Supplementary Note: Stepwise sequence changes in a nanobody directed at a DUF4286 domain-containing protein

The target is a DUF4286 domain-containing protein from Cytophagales, and the sequence used may be one domain of it. The binder is a nanobody of 121 residues.

Target sequence: MILYNVTVAIEKTVEEDWKVWMRDIHIPEVMATGAFVEHKFFRVMKEEEESSSYSIQYFAENHSKLQTYLGQHAPGLQQKAGDAFPGKFAAFRTLLQEVE

Starting nanobody sequence: QVQLQESGGGLEQPGGSLRLSCATSGVTSGITIMGWYRQAPGKQRELVATFFKSGRTFYADFVEGRFTISRDNAKNTVYLQMNGLRPEDTAVYYCHAAEYDDVLRKPLQYWGQGTQVTVSS

Computed backbone of the complex, before any changes:
Amino acid sequence: MILYNVTVAIEKTVEEDWKVWMRDIHIPEVMATGAFVEHKFFRVMKEEEESSSYSIQYFAENHSKLQTYLGQHAPGLQQKAGDAFPGKFAAFRTLLQEVE
Amino acid sequence: QVQLQESGGGLEQPGGSLRLSCATSGVTSGITIMGWYRQAPGKQRELVATFFKSGRTFYADFVEGRFTISRDNAKNTVYLQMNGLRPEDTAVYYCHAAEYDDVLRKPLQYWGQGTQVTVSS
Repeated sequence: MILYNVTVAIEKTVEEDWKVWMRDIHIPEVMATGAFVEHKFFRVMKEEEESSSYSIQYFAENHSKLQTYLGQHAPGLQQKAGDAFPGKFAAFRTLLQEVE
Repeated sequence: QVQLQESGGGLEQPGGSLRLSCATSGVTSGITIMGWYRQAPGKQRELVATFFKSGRTFYADFVEGRFTISRDNAKNTVYLQMNGLRPEDTAVYYCHAAEYDDVLRKPLQYWGQGTQVTVSS
């Protein structure tokens, strides 16, 4: 199992709308690509004044499915997120492989 | 169960205006987001404008202040006022709604059938 983890820092002024957009539009679109079998959506338990941080975890069965997502789908989906919340978030991504 | 019906499309001259309407029917209390997308021939469907239940709006960069999304809260109707039309705006425009079903704990999306906007060159 490979975990594609996206960490997002979102400005508090748009956080509630962004959470709704993530749940109702963006995460469903990512899952509809067929690359991932499961997802989890967590808030990072750390208080900051200007932003909140979230972890969105997508689970791929194998490296081939993840590479197809990154090559074929990720650029367009990242563009849509930037269009929906311009200048309101920062994101970074971590790839993790399940041990054993 | 939500149904969306677009209207207001048509043929217009460059610099002209159109107002698109999206009437929503069925059980609408769970709708959290409404918006407009467009699809030109041979291109992928792209976001034009979004209206959140909070009242916040977002627009694609290509809109450049020419379009305005609005909502009649009493009718659950969303509008797209399109001014300064350009030939590049020629596309089928689709109304979109998203909801979260609290009982099923599941996101649902709905699309209208589309309305054609044509701007002569």

All structures and binding outcomes here are computed, by a model that scores predicted interfaces, and none is measured. Whether any of these designs really binds is unknown. Residues are numbered sequentially along each chain, so nanobody positions do not follow an antibody numbering scheme.

The site on the target is mainly a helical surface with a neighboring loop. Target residues V20, W21 and I25 offer a hydrophobic strip, flanked by the acids D17, D24 and E29 and the basic R23. Target F85 and P86 add a nonpolar patch from the loop. In the starting model, all three CDRs of the nanobody take part. T32 and I33 (CDR1) lie against V20, and T32 also hydrogen-bonds to D24. In CDR2, F52 rests on D17, W21 and F85, S54 hydrogen-bonds to D17, R56 forms a salt bridge with the same acid, and F58 covers A84, F85 and P86. In CDR3, H96 and A98 touch I25, Y100 stacks against R23, and P107 sits on D24 and P28. Each step below is compared with the best design so far, called the reference.

Step 1. The change is S54G, in CDR2. It is predicted to impair binding severely, and the starting design stays the reference. S54 hydrogen-bonds to target D17, whereas the model finds no settled placement for G54. Glycine has no side chain with which to make that bond, which probably accounts for at least part of the drop.

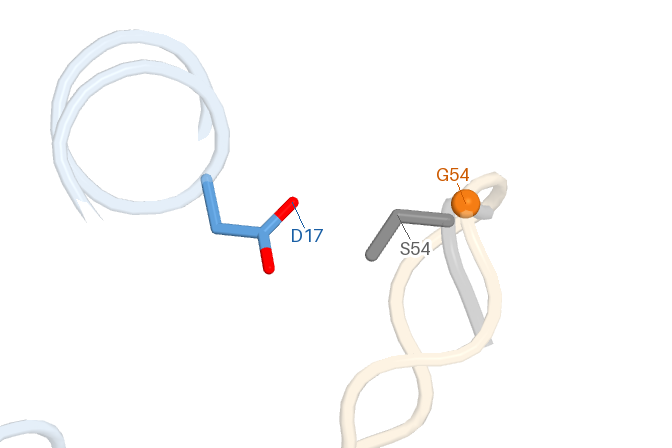
Close-up of S54G with target residue D17; the old side chain is gray, the new one orange and the target's residue blue. Each close-up shows one of several predicted models, with close polar atoms joined by dashes; a bond that most other predictions lack is treated as absent in the text.

Step 2. F52K replaces an aromatic CDR2 residue with a charged one. The predicted effect is strongly negative, so the reference is unchanged. F52 lies across target D17, W21 and F85, and K52 has no reliable modelled position. Lysine could in principle attract D17, but it cannot supply an aromatic surface for W21 and F85, and that is the likelier reason for the result.

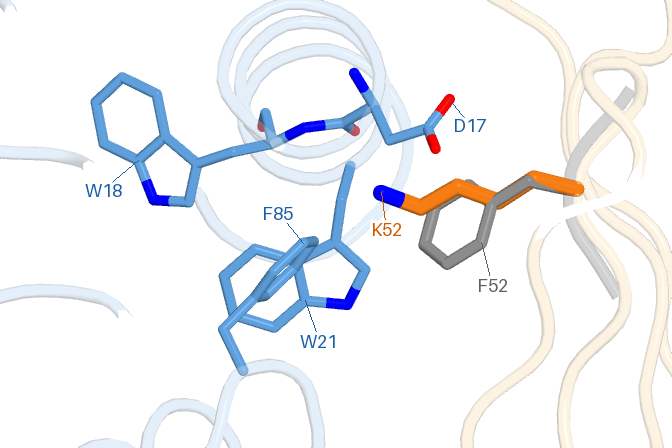
Close-up of F52K, with the variant laid onto the earlier design's pose, and target residues D17, W18, W21 and F85.

Step 3. In CDR3, the change is Q109R. By the model, this variant is much less likely to bind, and it is not carried forward. Q109 makes only light contact with target D24, I25, P28 and E29, and R109 is not placed with confidence. An arginine near two acids might be expected to help, so the contacts do not explain the size of the loss.

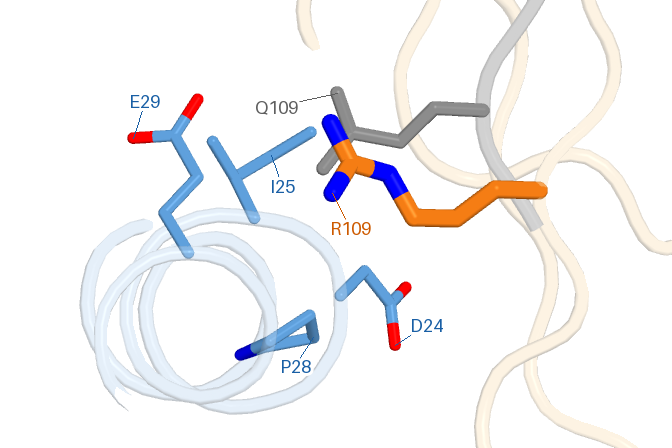
Close-up of Q109R with target residues D24, I25, P28 and E29.

Step 4. E99R reverses a charge in CDR3. It is predicted to improve binding, and it becomes the new reference. E99 only grazes target D24, and R99 has no lasting contact with the target at all, so the gain does not come from a new bond. A plausible inference is that removing a negative charge near an acidic surface eases repulsion.

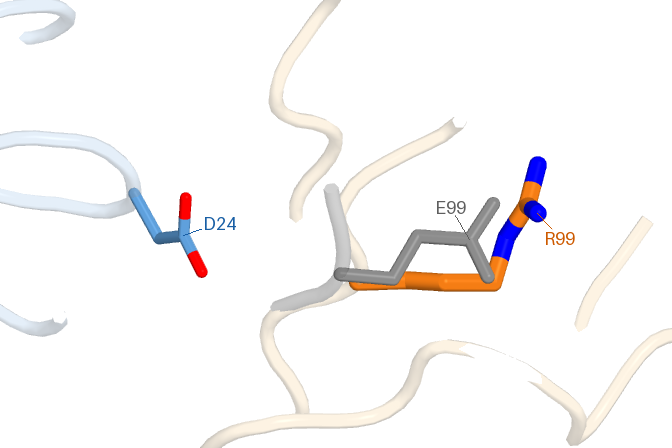
Close-up of E99R with target residue D24.

Step 5. Two changes are made together, T32S in CDR1 and S54Y in CDR2. The pair is predicted to bind far worse than the reference, which stays in place. S32 keeps the hydrogen bond to target D24 but no longer covers V20. Y54 spreads over E16, D17 and V20, and its backbone hydrogen-bonds to D17. The whole pose shifts, and with it go the salt bridge from R56 to D17 and the contact of F58 with F85. The bulk of tyrosine may drive the shift, but this step cannot separate the two changes.

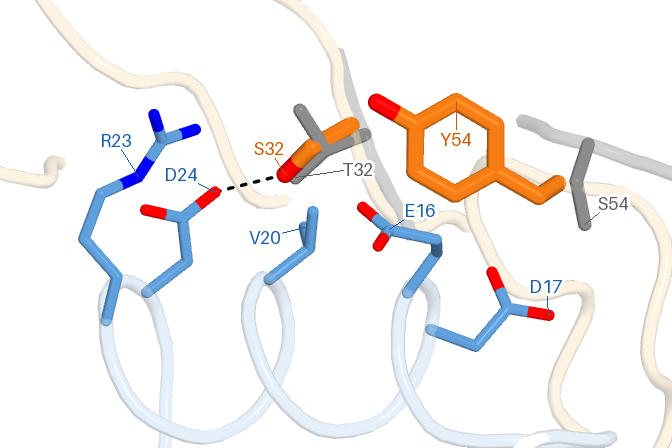
Close-up of T32S + S54Y with target residues E16, D17, V20, R23 and D24.

Step 6. T32I alters the same CDR1 position alone. Predicted binding is much weaker, and the reference does not move. T32 both touches target V20 and hydrogen-bonds to D24, while I32 has no dependable placement. Isoleucine could suit V20 but cannot form a side-chain hydrogen bond to D24, so the missing polar group is a reasonable explanation.

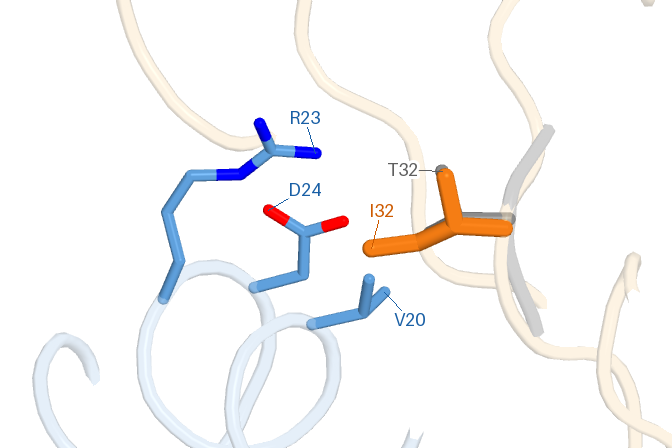
Close-up of T32I, with the variant laid onto the earlier design's pose, and target residues V20, R23 and D24.

Step 7. The change is F52R, a second basic residue tried at this CDR2 position. The model again predicts a large loss, and the reference is kept. F52 still spans target D17, W21 and F85, and R52 cannot be placed with confidence. As with lysine, a positive charge near D17 does not appear to make up for the missing aromatic ring.

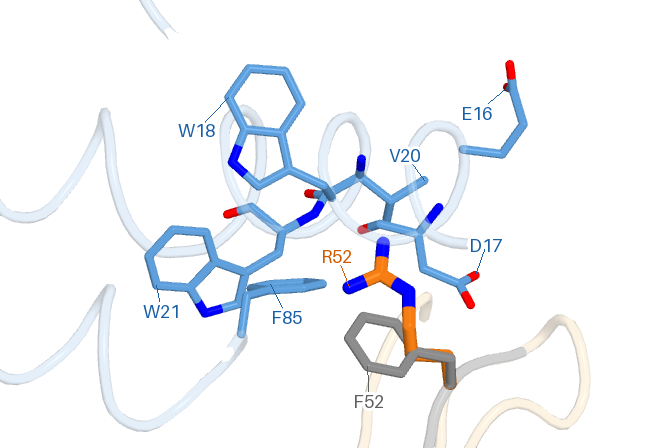
Close-up of F52R, with the variant laid onto the earlier design's pose, and target residues E16, D17, W18, V20, W21 and F85.

Step 8. F58V shortens a CDR2 side chain. The variant is more likely to bind, by the model, and it becomes the reference. In the previous reference F58 lies on target F85; V58 makes only light contact with D83, A84 and P86, and R56 no longer packs against D17. The modelled contacts are thinner than before, so they do not explain the improvement.

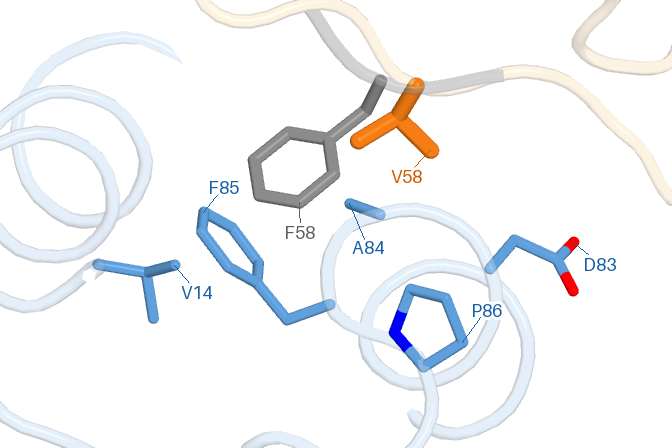
Close-up of F58V with target residues V14, D83, A84, F85 and P86.

Step 9. I33Y in CDR1 is combined with R56V in CDR2. Together they are predicted to impair binding severely, and neither is adopted. I33 is buried against target V20, W21 and I25, while R56 touches V14 and F85 and holds a salt bridge with D17. Neither replacement has a trustworthy position. Tyrosine is larger and more polar than isoleucine, and valine cannot form the salt bridge, but the share of each change in the loss is unknown.

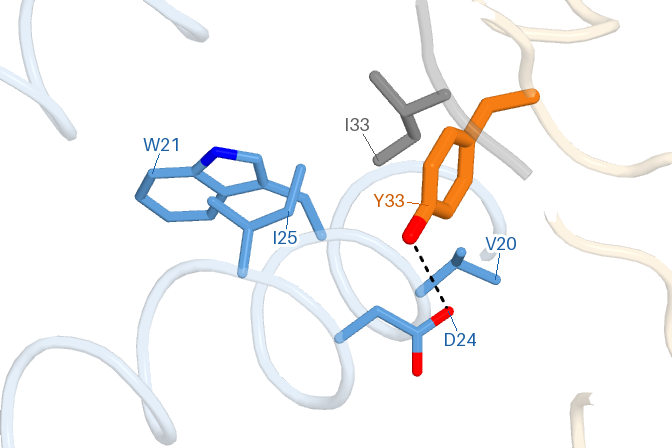
Close-up of I33Y with target residues V20, W21, D24 and I25.

Step 10. Q109E introduces a negative charge in CDR3. The predicted effect is strongly negative, leaving the reference as it was. Q109 now rests on target I25, and E109 has no settled pose. Repulsion from the nearby acids D24 and E29 may contribute. Charge cannot be the whole story, since the positive R109 of step 3 also does badly.

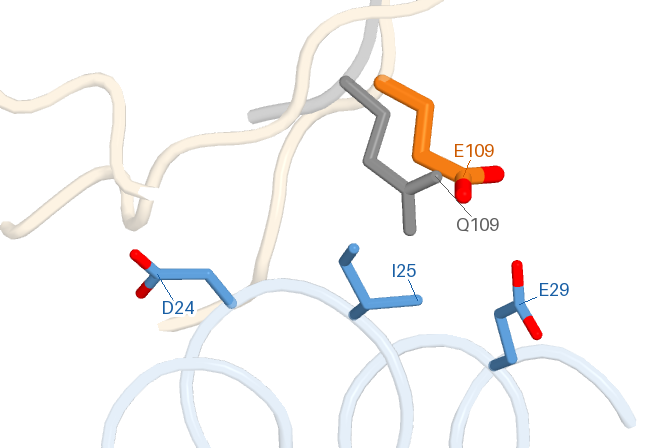
Close-up of Q109E, with the variant laid onto the earlier design's pose, and target residues D24, I25 and E29.

Step 11. T32R puts a long basic side chain in CDR1. It is predicted to bind worse, a clear loss though not among the largest, and the reference stands. R32 keeps the contact with target V20 and exchanges the hydrogen bond to D24 for a salt bridge. R56 also packs against D17. In return, Y100 comes away from D24 and Q109 from I25. The larger side chain may disturb the neighboring CDR3 contacts, so that a stronger local interaction brings no overall benefit.

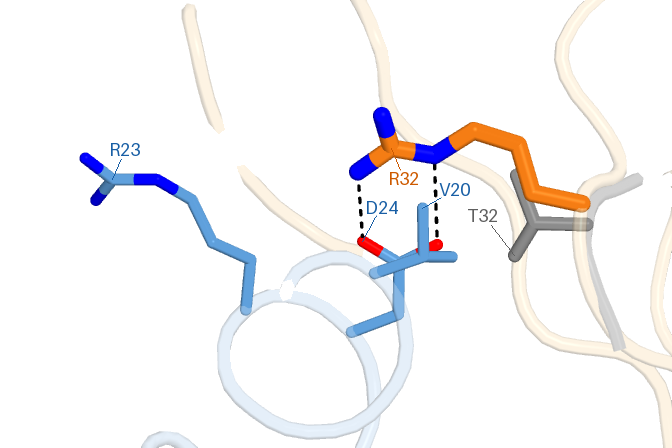
Close-up of T32R with target residues V20, R23 and D24.

Step 12. P107R changes a CDR3 proline. Predicted binding is far weaker, and the change is dropped. P107 sits on target D24 and P28, and R107 is given no confident position. The opposite charge of D24 does not rescue it; arginine's much greater size is a possible cause.

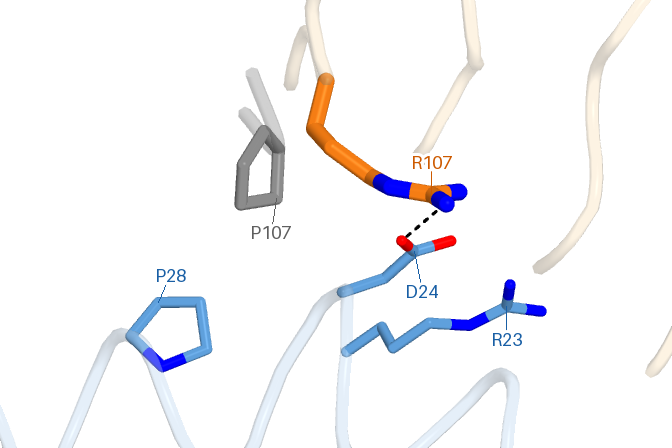
Close-up of P107R with target residues R23, D24 and P28.

Step 13. Y100K + P107I makes two changes in CDR3. The pair is much less likely to bind, by the model, and the reference remains. Y100 packs against target R23 and D24, and P107 against D24 and P28; both replacements lack a reliable pose. Lysine beside R23 places like charges together, which may hurt, but the effects of the two changes cannot be told apart.

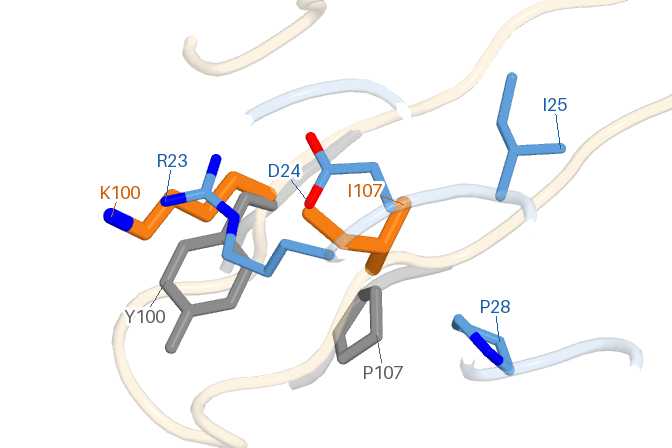
Close-up of Y100K + P107I, with the variant laid onto the earlier design's pose, and target residues R23, D24, I25 and P28.

Step 14. P107L tests an aliphatic side chain at the proline position. It is predicted to bind far worse than the reference, which is retained. The contacts of P107 with target D24 and P28 have no dependable counterpart for L107. Leucine is nonpolar, as proline is, so a loss of hydrophobic character is not the obvious cause; its bulkier, more flexible side chain may be.

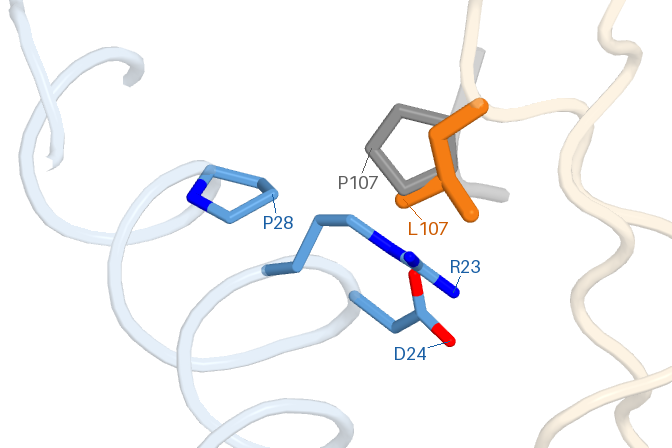
Close-up of P107L with target residues R23, D24 and P28.

Step 15. Q109H is the next CDR3 change. The model predicts a severe loss, and the reference is kept. H109 does hydrogen-bond to target E29, but Q109's contact with I25 disappears. Elsewhere T32 moves from V20 to D24 and I25, I33 leaves V20 and W21, and R56 comes near the like-charged K88. The weakened hydrophobic contact of CDR1 probably outweighs the one new hydrogen bond.

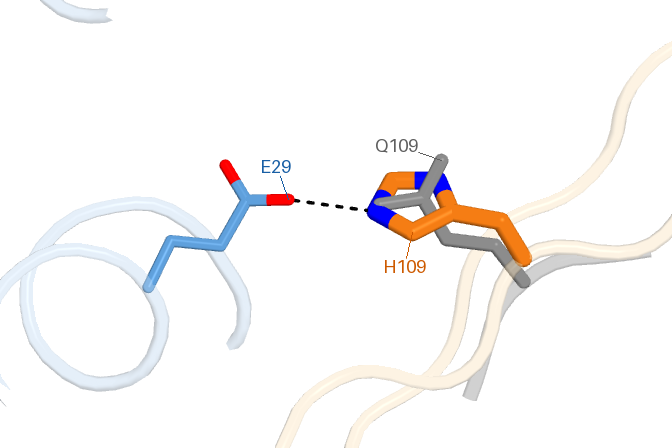
Close-up of Q109H, with the old binder laid onto the new pose, and target residue E29.

Step 16. P107F places an aromatic ring in CDR3. The predicted effect is negative and large, and the reference does not change. P107 touches target D24 and P28, and the model cannot settle where F107 goes. As with arginine and leucine, the added bulk is a likely problem.

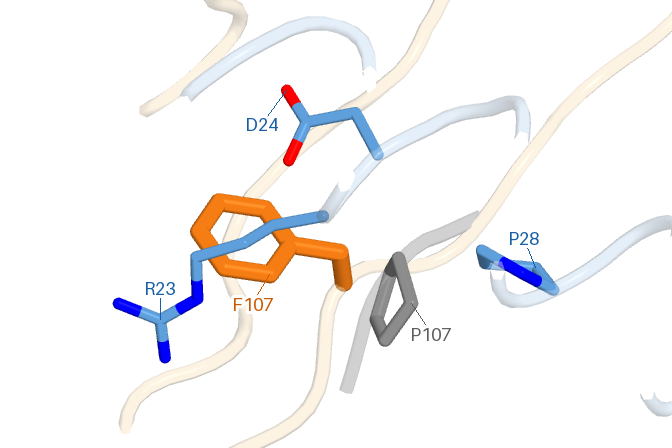
Close-up of P107F with target residues R23, D24 and P28.

Step 17. R56G in CDR2 and P107G in CDR3 are made together. The pair is predicted to improve binding, and the double variant becomes the reference. This happens although R56 gives up its salt bridge with target D17 and its packing on V14 and F85, leaving G56 only a faint contact with D17. G107 lies lightly near R23, D24 and P28, and F52 no longer packs on W21. The contacts do not explain the gain, and neither glycine can be credited on its own.

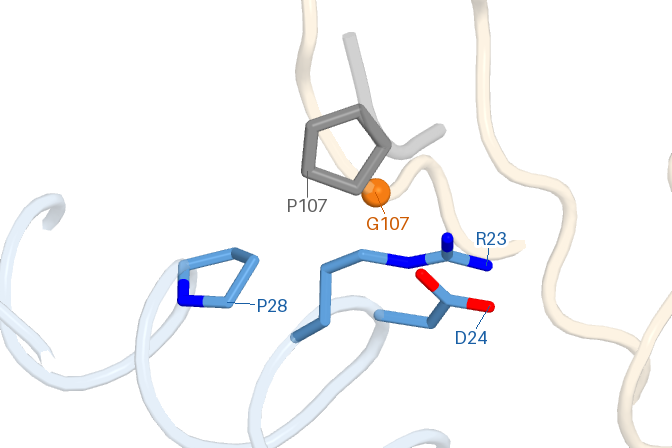
Close-up of P107G with target residues R23, D24 and P28.

Step 18. S54Y is tried by itself in CDR2. Predicted binding is much weaker, so the reference is unchanged. S54 hydrogen-bonds to target D17, and Y54 has no confident placement. Tyrosine also carries a hydroxyl group, so its size is the more likely obstacle. The result suggests that S54Y could account for much of the loss in step 5, though the reference there was different.

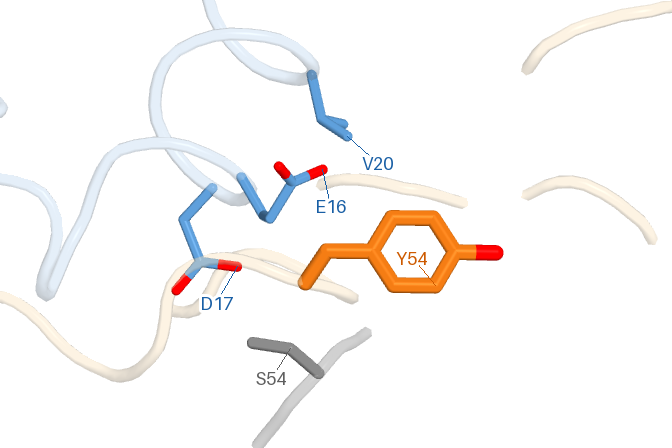
Close-up of S54Y, with the variant laid onto the earlier design's pose, and target residues E16, D17 and V20.

The best design is therefore the reference from step 17, which carries E99R, F58V, R56G and P107G. It is predicted to bind far better than the starting nanobody, and its modelled interface is confident.

Final nanobody sequence: QVQLQESGGGLEQPGGSLRLSCATSGVTSGITIMGWYRQAPGKQRELVATFFKSGGTVYADFVEGRFTISRDNAKNTVYLQMNGLRPEDTAVYYCHAARYDDVLRKGLQYWGQGTQVTVSS

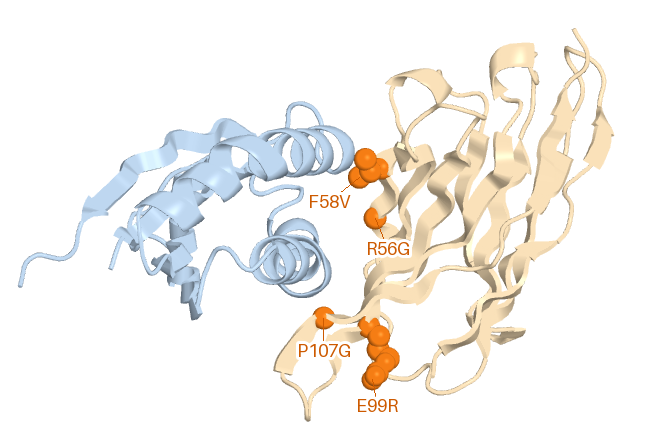
The whole final complex, with the target in pale blue, the nanobody in pale orange and the side chains that differ from the start as orange spheres.

What the target wants from a binder, according to these predictions, is a compact nonpolar core with a few well-placed polar contacts. In the final model, I33 covers target V20, W21 and I25, and H96 and A98 add to the contact with I25. A hydrophobic residue at 33 fits this strip, though its only replacement, tyrosine, was tried alongside R56V. Position 52 favors an aromatic side chain against D17 and F85; lysine and arginine both fail there. Position 58 favors the smaller valine, which rests on P86, over phenylalanine.

The polar positions call for small, neutral side chains. Serine at 54 hydrogen-bonds to D17, and both glycine and tyrosine are predicted to be much poorer. Threonine at 32 pairs contact with V20 and a hydrogen bond to D24; isoleucine and arginine do worse, and serine was tested only with S54Y. Glutamine at 109 touches I25 and hydrogen-bonds to E29, while arginine, glutamate and histidine all cost heavily. Y100 packs against R23 and D24, and lysine there is doubtful, having been tried only with P107I.

Two further points concern charge and bulk. Near this acidic surface the predictions favor arginine over glutamate at 99, even without a lasting contact. At 107 they disfavor arginine, leucine and phenylalanine, and probably isoleucine, while glycine is accepted together with R56G. That same pair shows that the salt bridge from R56 to D17 is not essential in the model. The predictions therefore favor keeping the small polar contacts and the nonpolar core, and avoiding bulk at 54 and 107 and basic residues at 52. An added salt bridge or hydrogen bond should not be assumed to help if it disturbs the contacts around it.